# Fitting a minibinder to a mitochondrial import inner membrane translocase subunit

The starting design is a 94-residue binder with two helices, modelled against a mitochondrial import inner membrane translocase subunit from jawed vertebrates.

Target: MAELGEADEAELQRLVAAEQQKAQFTAQVHHIIELCWDKCVEKPRNRLDSRTENCLSSCVDRFIDTALAITSRFAQIVQKGGQ

Starting binder: SLEEEIFKVDIILFILKALVRLIEKHIEIIQDLKKEVKKERGKGLSDEEARELLKELDKIEDFAEKQYEFLLEMMEEYRKEKEELEEELEEEED

Predicted complex (target, then binder):
């Protein structure tokens, strides 16, 4: 009977950690949204035009480049047999 | 205005969709790298080297998959916000 309380406590700690990770990522995404809005949107409009869409796409692409560079280095290591 | 708020949500959804596409591509690349590591095991990579690379790639993939799921949840929340704003706008015009 007492053992169920210990398993419940560990599960609760896992759930809290997962919510903290989600909150941190969500804040990061909102920061990206704010930066790209400030760069690409001069004033509110009724619809997106292609100029704004292109600007937003380019802005978003900036934030993934580092991840792609890291992944590309892994590929080079594998291709060269660990060089 | 409601029109300005709806435009703001449309911008947010566009950005989120762009991020989803980028994370999907990143996950695909990670999965392809894992296949290459397994293929090179016992050839260009020792068993230990392959094991360590797969361990790190698994961590990166898991993190990317969680980010993907969080993005989808955010998109759904903003889609609901847009629907509420559109309903409110229709009520004001009527």
């Amino acid at each position: 009977m007492a053992e169920l309380g210990e398993a419940d406590e560990a599960e609760l700690q896992r759930l809290v950690a997962a919510e903290q990770q989600k909150a941190q990522f969500t804040a990061q995404v909102h920061h990206i949204i704010e930066l790209c809005w400030d760069k690409c949107v001069e004033k509110p409009r009724n619809r997106l035009d292609s100029r704004t869409e292109n600007c937003l796409s380019s802005c978003v692409d900036r934030f993934i480049d580092t991840a792609l560079a890291i992944t590309s280095r892994f590929a080079q290591i594998v291709q060269k047999g660990g060089q | 205005s409601l029109e300005e708020e709806i435009f703001k949500v449309d911008i947010i959804l566009f950005i989120l969709k762009a991020l989803v596409r980028l994370i999907e591509k990143h996950i695909e690349i990670i999965q392809d790298l894992k296949k290459e590591v397994k293929k090179e095991r016992g050839k260009g990579l020792s068993d230990e080297e392959a094991r360590e690379l797969l361990k790190e790639l698994d961590k990166i993939e898991d993190f990317a998959e969680k980010q993907y799921e969080f993005l989808l949840e955010m998109m759904e929340e903003y889609r609901k916000e847009k629907e509420e704003l559109e309903e409110e706008l229709e009520e004001e015009e009527d």

The binder's first helix lays F7, I11, F14, I15, L19 and L22 along a largely hydrophobic target surface that includes W37, L48, L56 and V60. Its second helix reaches target F74 and F25. All structures and binding outcomes here are computed, not measured. Each round is compared with the parent sequence, the best design up to that point.

## Round 1

Where does I11V/E65K/K66F stand relative to the parent sequence?

Result: Level in predicted binding, so the parent stays. The shorter V11 keeps target W37 and L56, trading L48 for V41. F66 meets target K22 and K65 makes no lasting contact. Binder H26 loses its hydrogen bond to target T71, and binder E73 its salt bridge to target K22, without evident net cost.

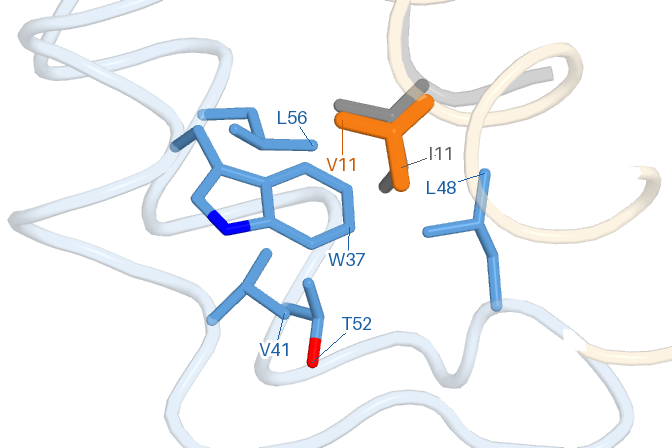
I11V near target W37, V41, L48 and L56, with the old side chain gray, the new one orange and target residues blue. These views use one predicted model apiece and draw its polar contacts as dashes; some don't hold up in repeat predictions, and the text doesn't count them.

## Round 2

Should A18M/E40M/E56G go forward into affinity maturation?

Result: Optional; predicted binding seems unaffected, and the parent stays. M18 adds target S57 to the V60 contact, while G56 mostly withdraws from target F74. Position 40 still only grazes target V78.

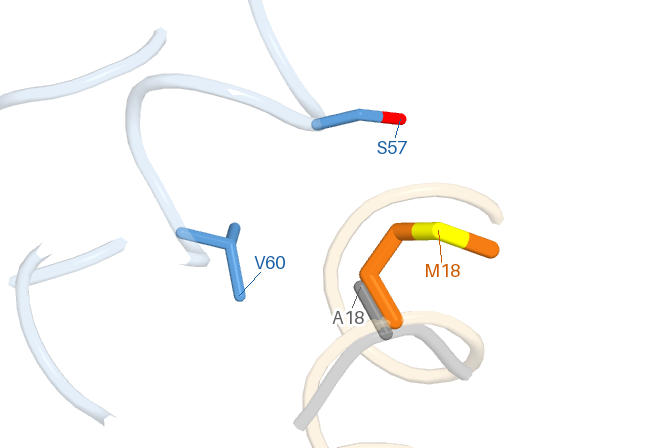
A18M beside target S57 and V60.

## Round 3

Which binds more strongly, E4I/L19W/L45S or the parent sequence?

Result: Neither; they look equivalent in the prediction, and the parent stays. W19 spreads across target F25, V29, I32 and I64 but leaves V60. I4 keeps target P44, and S45 lets go of target G81.

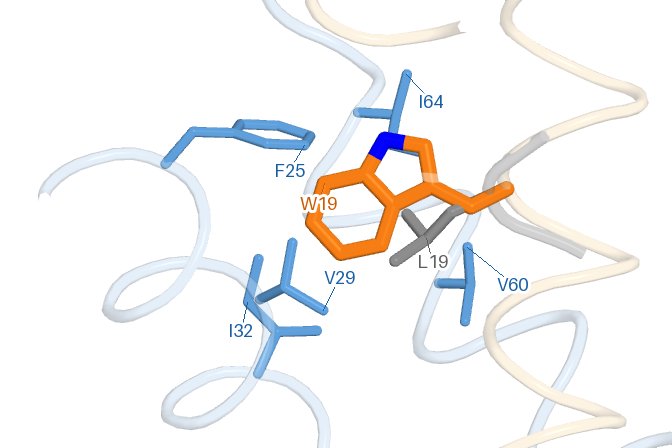
L19W among target F25, V29, I32, V60 and I64.

## Round 4

Is A18R/I29F/E56G worse at binding than the parent sequence?

Result: No, it is predicted to be better, and it becomes the parent. R18 lies against target S57 and V60, as methionine did, but its positive tip also forms a salt bridge with target D61. F29 extends from target T71 to S72. G56 already appeared in a level variant, so the other two substitutions are likelier contributors.

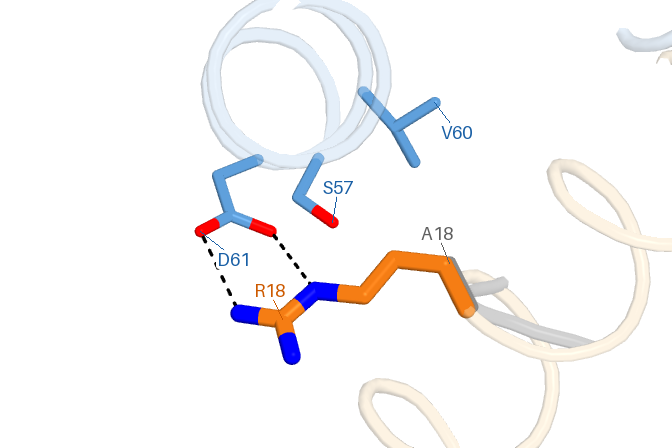
A18R with target S57, V60 and D61.

## Round 5

Does E40L/Q67N/E73P leave binding intact?

Result: Yes, and it improves predicted binding, so all three substitutions carry forward. The shorter amide of N67 hydrogen-bonds to target Q21, which also gains contacts with binder K66 and the backbone of binder F63. L40 keeps the contact with target G82. These changes apparently outweigh losing position 73's salt bridge to target K22 and binder Y78's hydrogen bond to target H30.

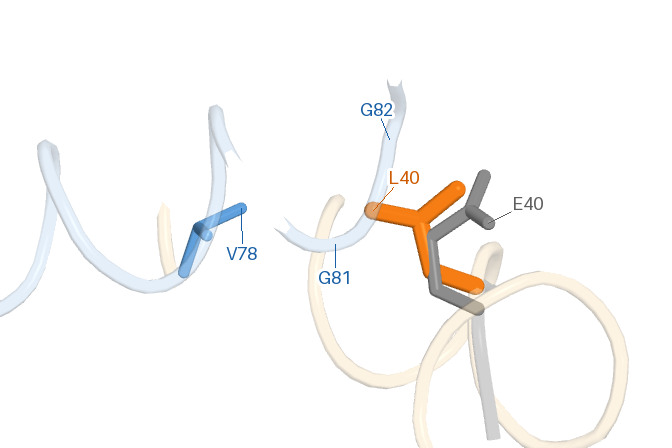
E40L near target V78, G81 and G82.

## Round 6

Where does R18Y/L19M/L71F stand against the parent sequence?

Result: Behind it in predicted binding, so it is dropped. Y18 replaces the salt bridge to target D61 with a hydrogen bond. M19 keeps leucine's partners and F71 adds target V29, but binder I15 and L22 both lose target V60. The missing charge pair and looser packing could each matter.

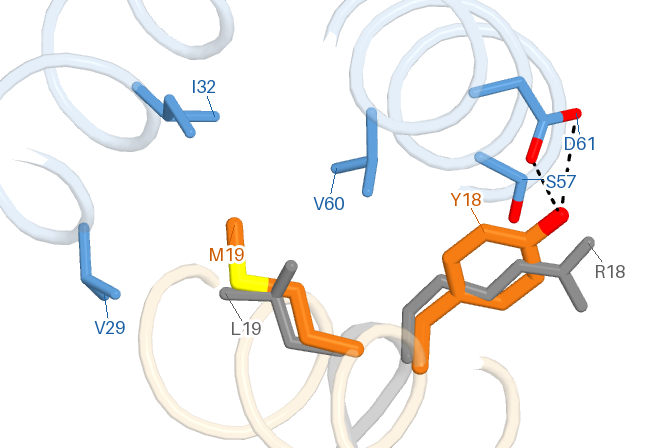
R18Y and L19M with target V29, I32, S57, V60 and D61.

## Round 7

Should N67K/L71I/M74R go forward into affinity maturation?

Result: No; it is predicted to undermine binding. K67 and I71 still touch target F25, but both hydrogen bonds to target Q21 disappear. R74 abandons target T26 and V29, a patch that probably suits uncharged methionine better.

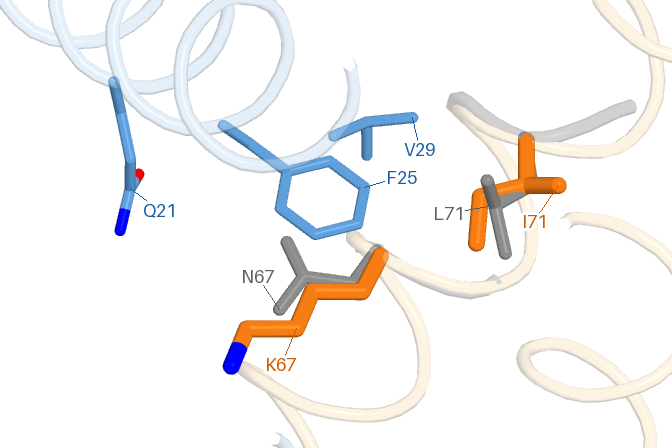
N67K and L71I near target Q21, F25 and V29.

## Round 8

Which binds more strongly, I12V/I15K/F63Q or the parent sequence?

Result: The parent, by a wide predicted margin. The variant cannot be placed reliably, so its contacts are unknown. In the parent, I12 touches target I33, F63 meets target Q21, and I15 nestles among target I33, L56 and V60. Putting lysine's charge in that greasy site is a plausible cause.

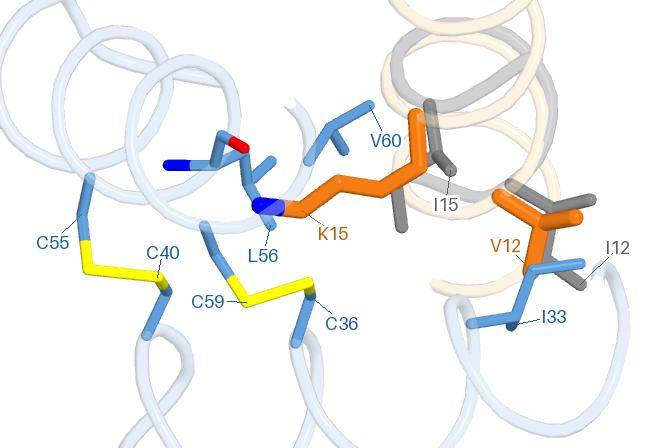
I15K and I12V, with the variant laid onto the earlier design's pose, near target I33, C36, L56 and V60.

## Round 9

Is K8R/K25I/F63Q worse at binding than the parent sequence?

Result: No, it is predicted to be equivalent, and the parent stays. R8 keeps target W37, and position 25 remains without a stable partner. Q63 only brushes target Q21, and both hydrogen bonds there vanish, so they seem dispensable. F63Q alone is therefore unlikely to explain round 8.

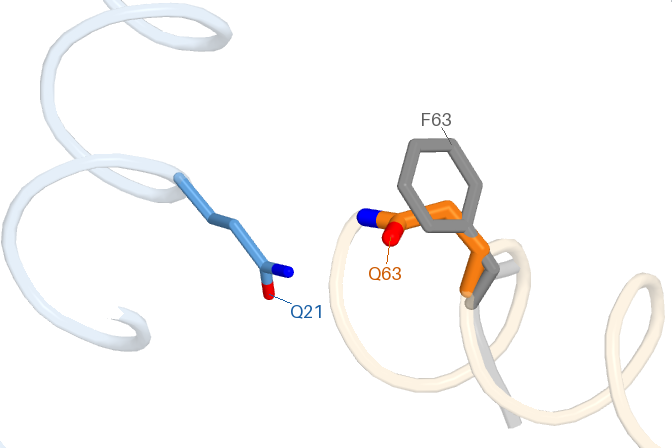
F63Q beside target Q21.

## Round 10

Does I12L/L22I/V37Y leave binding intact?

Result: No, it impairs predicted binding and is dropped. I22 retains target I64 but loses V60 and D61, perhaps because its branching changes its reach. L12 keeps target I33, and Y37 adds a hydrogen bond to the backbone of target F74. Farther away, binder M74 loses target T26 and V29.

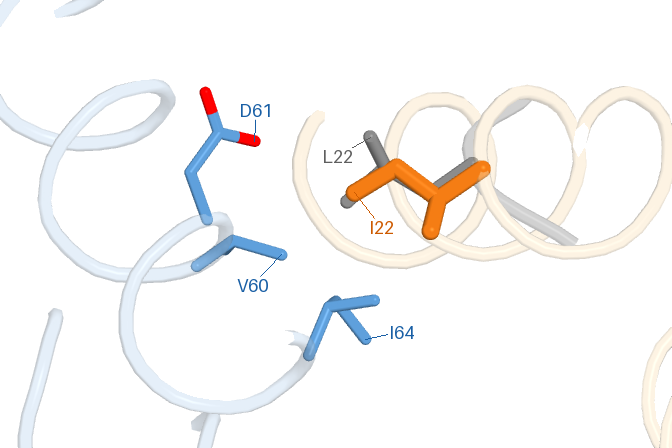
L22I with target V60, D61 and I64.

## Round 11

Where does L57S/K66H/N67E stand against the parent sequence?

Result: Far behind in predicted binding, so the parent stays. Small, polar S57 no longer reaches the ring of target F74. H66 scarcely meets target Q21, and E67 loses the hydrogen bond to it. Binder H26 also loses target A67 and its hydrogen bond to T71. Given round 9, losing the leucine seems a likelier cause than the changes at target Q21.

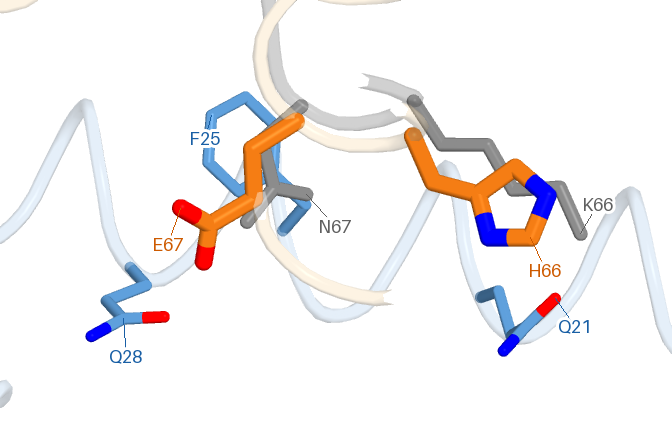
N67E and K66H near target Q21, F25 and Q28.

## Round 12

Should E4D/I12Y/G56F go forward into affinity maturation?

Result: No; it seems to weaken predicted binding. The shorter D4 loses target P44, while Y12 still meets target I33. F56 gains target F74, but binder I60 loses that ring and binder L53 loses target I77. The added bulk may displace existing packing.

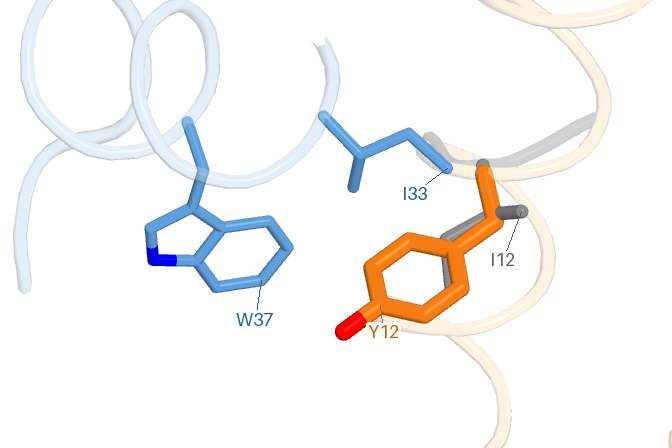
I12Y beside target I33 and W37.

## Round 13

Which binds more strongly, E4A/F7Y/F63N or the parent sequence?

Result: Neither; their predicted binding is alike, and the parent stays. Y7 keeps an aromatic ring against target W37, P44, R45 and R47, exchanging V41 for L48. A4 still touches target P44. N63 keeps the backbone hydrogen bond to target Q21 and adds another, without evident benefit.

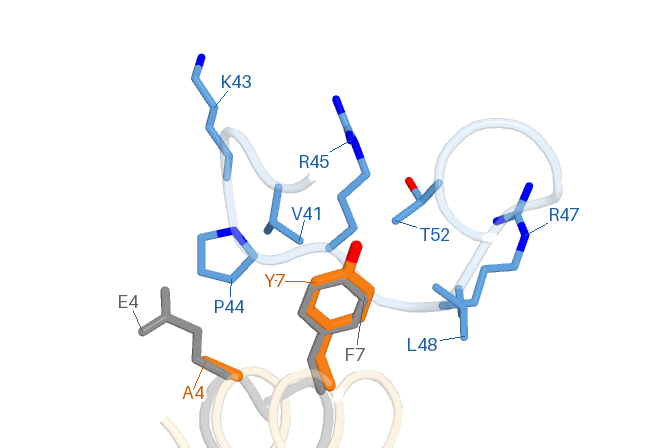
F7Y and E4A along target V41, P44, R45, R47 and L48.

## Round 14

Is F7L/I11F/L33F worse at binding than the parent sequence?

Result: Yes, it is predicted to be much worse and is dropped. Without a ring, L7 loses target W37, V41 and P44. F11 trades target L56 for T52, and F33 leaves target A75. These sites probably need a particular shape as well as hydrophobicity, though the three effects cannot be separated.

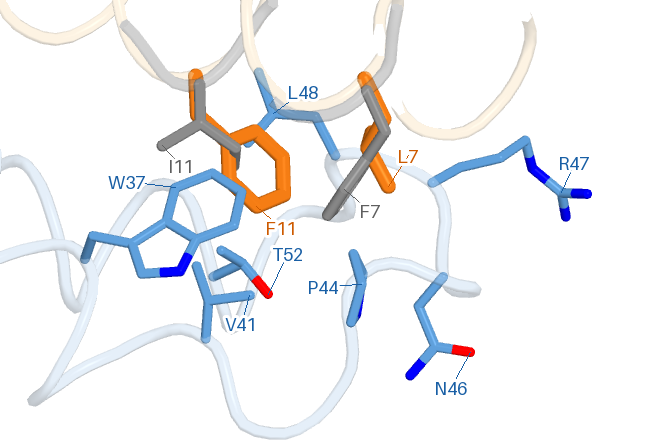
F7L and I11F with target W37, V41, P44, R47, L48 and T52.

## Round 15

Does F29I/I30V/L45I leave binding intact?

Result: Yes, predicted binding is essentially untouched, and the parent stays. I29 gives up target A75 and, like V30, only skims target T71. I45 keeps target G81. Losing the F29 ring at little apparent cost points toward R18 as the source of round 4's gain.

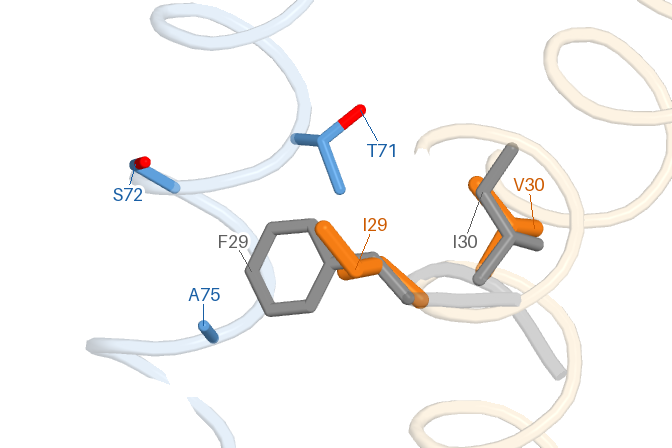
F29I and I30V near target T71, S72 and A75.

## Round 16

Where does L16Y/I23P/L40R stand against the parent sequence?

Result: Far behind in the prediction, so it is dropped. Y16 leans more closely on target V29 and I33, and R40 hydrogen-bonds to the backbone of target V78. P23 loses target F25, while binder L22 shifts from target V60 and D61 to A67 and L68. Proline lacks a backbone hydrogen-bond donor and may distort this central stretch of helix.

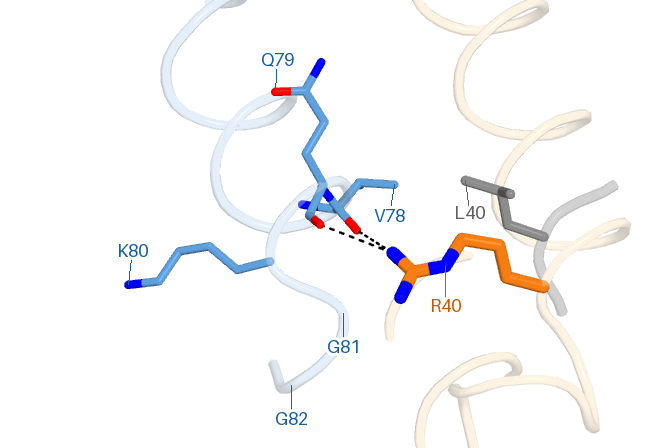
L40R near target V78, G81 and G82.

## Round 17

Should F29E/L53M/L57D go forward into affinity maturation?

Result: No; it is predicted to undermine binding severely. E29 leaves target T71 and A75, D57 leaves target F74, and M53 retains only a faint touch on that ring. Binder I60 loses it too, and binder H26 loses target A67 and T71. As in round 11, a polar residue at 57 accompanies the loss, suggesting that target F74 needs hydrophobic cover.

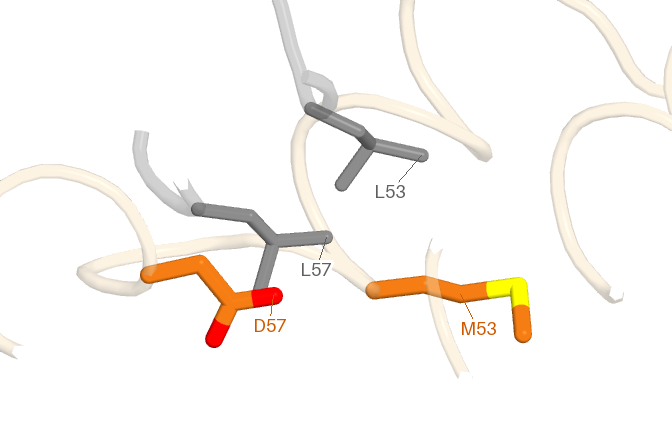
L53M and L57D, with the old binder laid onto the new pose and no target residue close enough to draw.

## Round 18

Which binds more strongly, I11V/N67Q/F70I or the parent sequence?

Result: Neither; they look equivalent in the prediction, and the parent stays. V11 keeps target W37, L48 and L56. Q67 and I70 stay against target F25 but release Q21, again suggesting that those contacts are optional. The contacts thus leave round 5's gain without a clear explanation.

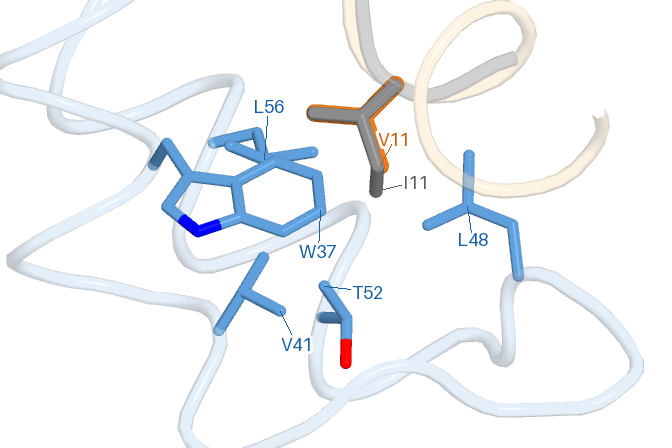
I11V among target W37, V41, L48, T52 and L56.

## What this target wants from a binder

The best design comes from round 5 and carries A18R/I29F/E40L/E56G/Q67N/E73P. It has a confidently modelled interface and is predicted to bind better than the start.

Final binder: SLEEEIFKVDIILFILKRLVRLIEKHIEFIQDLKKEVKKLRGKGLSDEEARELLKGLDKIEDFAEKNYEFLLPMMEEYRKEKEELEEELEEEED

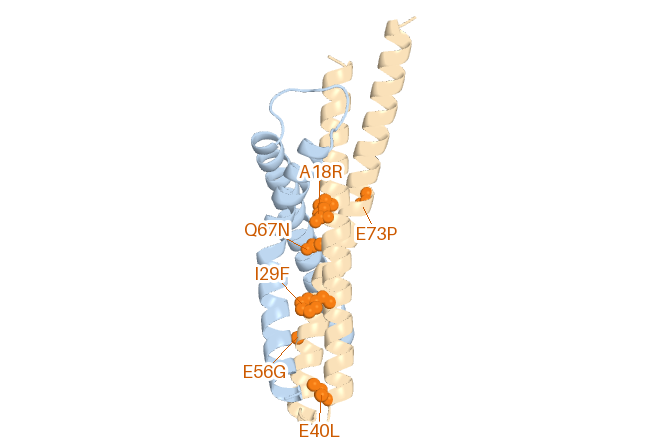
The final complex, with the target pale blue, the binder pale orange and side chains that differ from the start as orange spheres.

Because substitutions came in groups, preferences at single positions are inferences. On the binder's first helix, the predictions favor an aromatic ring at 7 against target W37 and the adjoining loop, and isoleucine or valine at 11. They favor keeping I12 against target I33, I15 and L22 around target V60, and arginine at 18 to pair with target D61. Binder H26 contacts with target A67 and T71 recede in several of the poorest variants.

On the second helix, the predictions favor hydrophobic L53, L57 and I60 around target F74, and methionine at 74 against target T26 and V29. Binder positions 19, 45 and 63 appear more forgiving.

They disfavor charge at binder position 15, polar side chains at 57, proline in the middle of the first helix, and extra bulk at 11, 33 or 56. Added hydrogen bonds do not appear to make up for disturbed hydrophobic packing.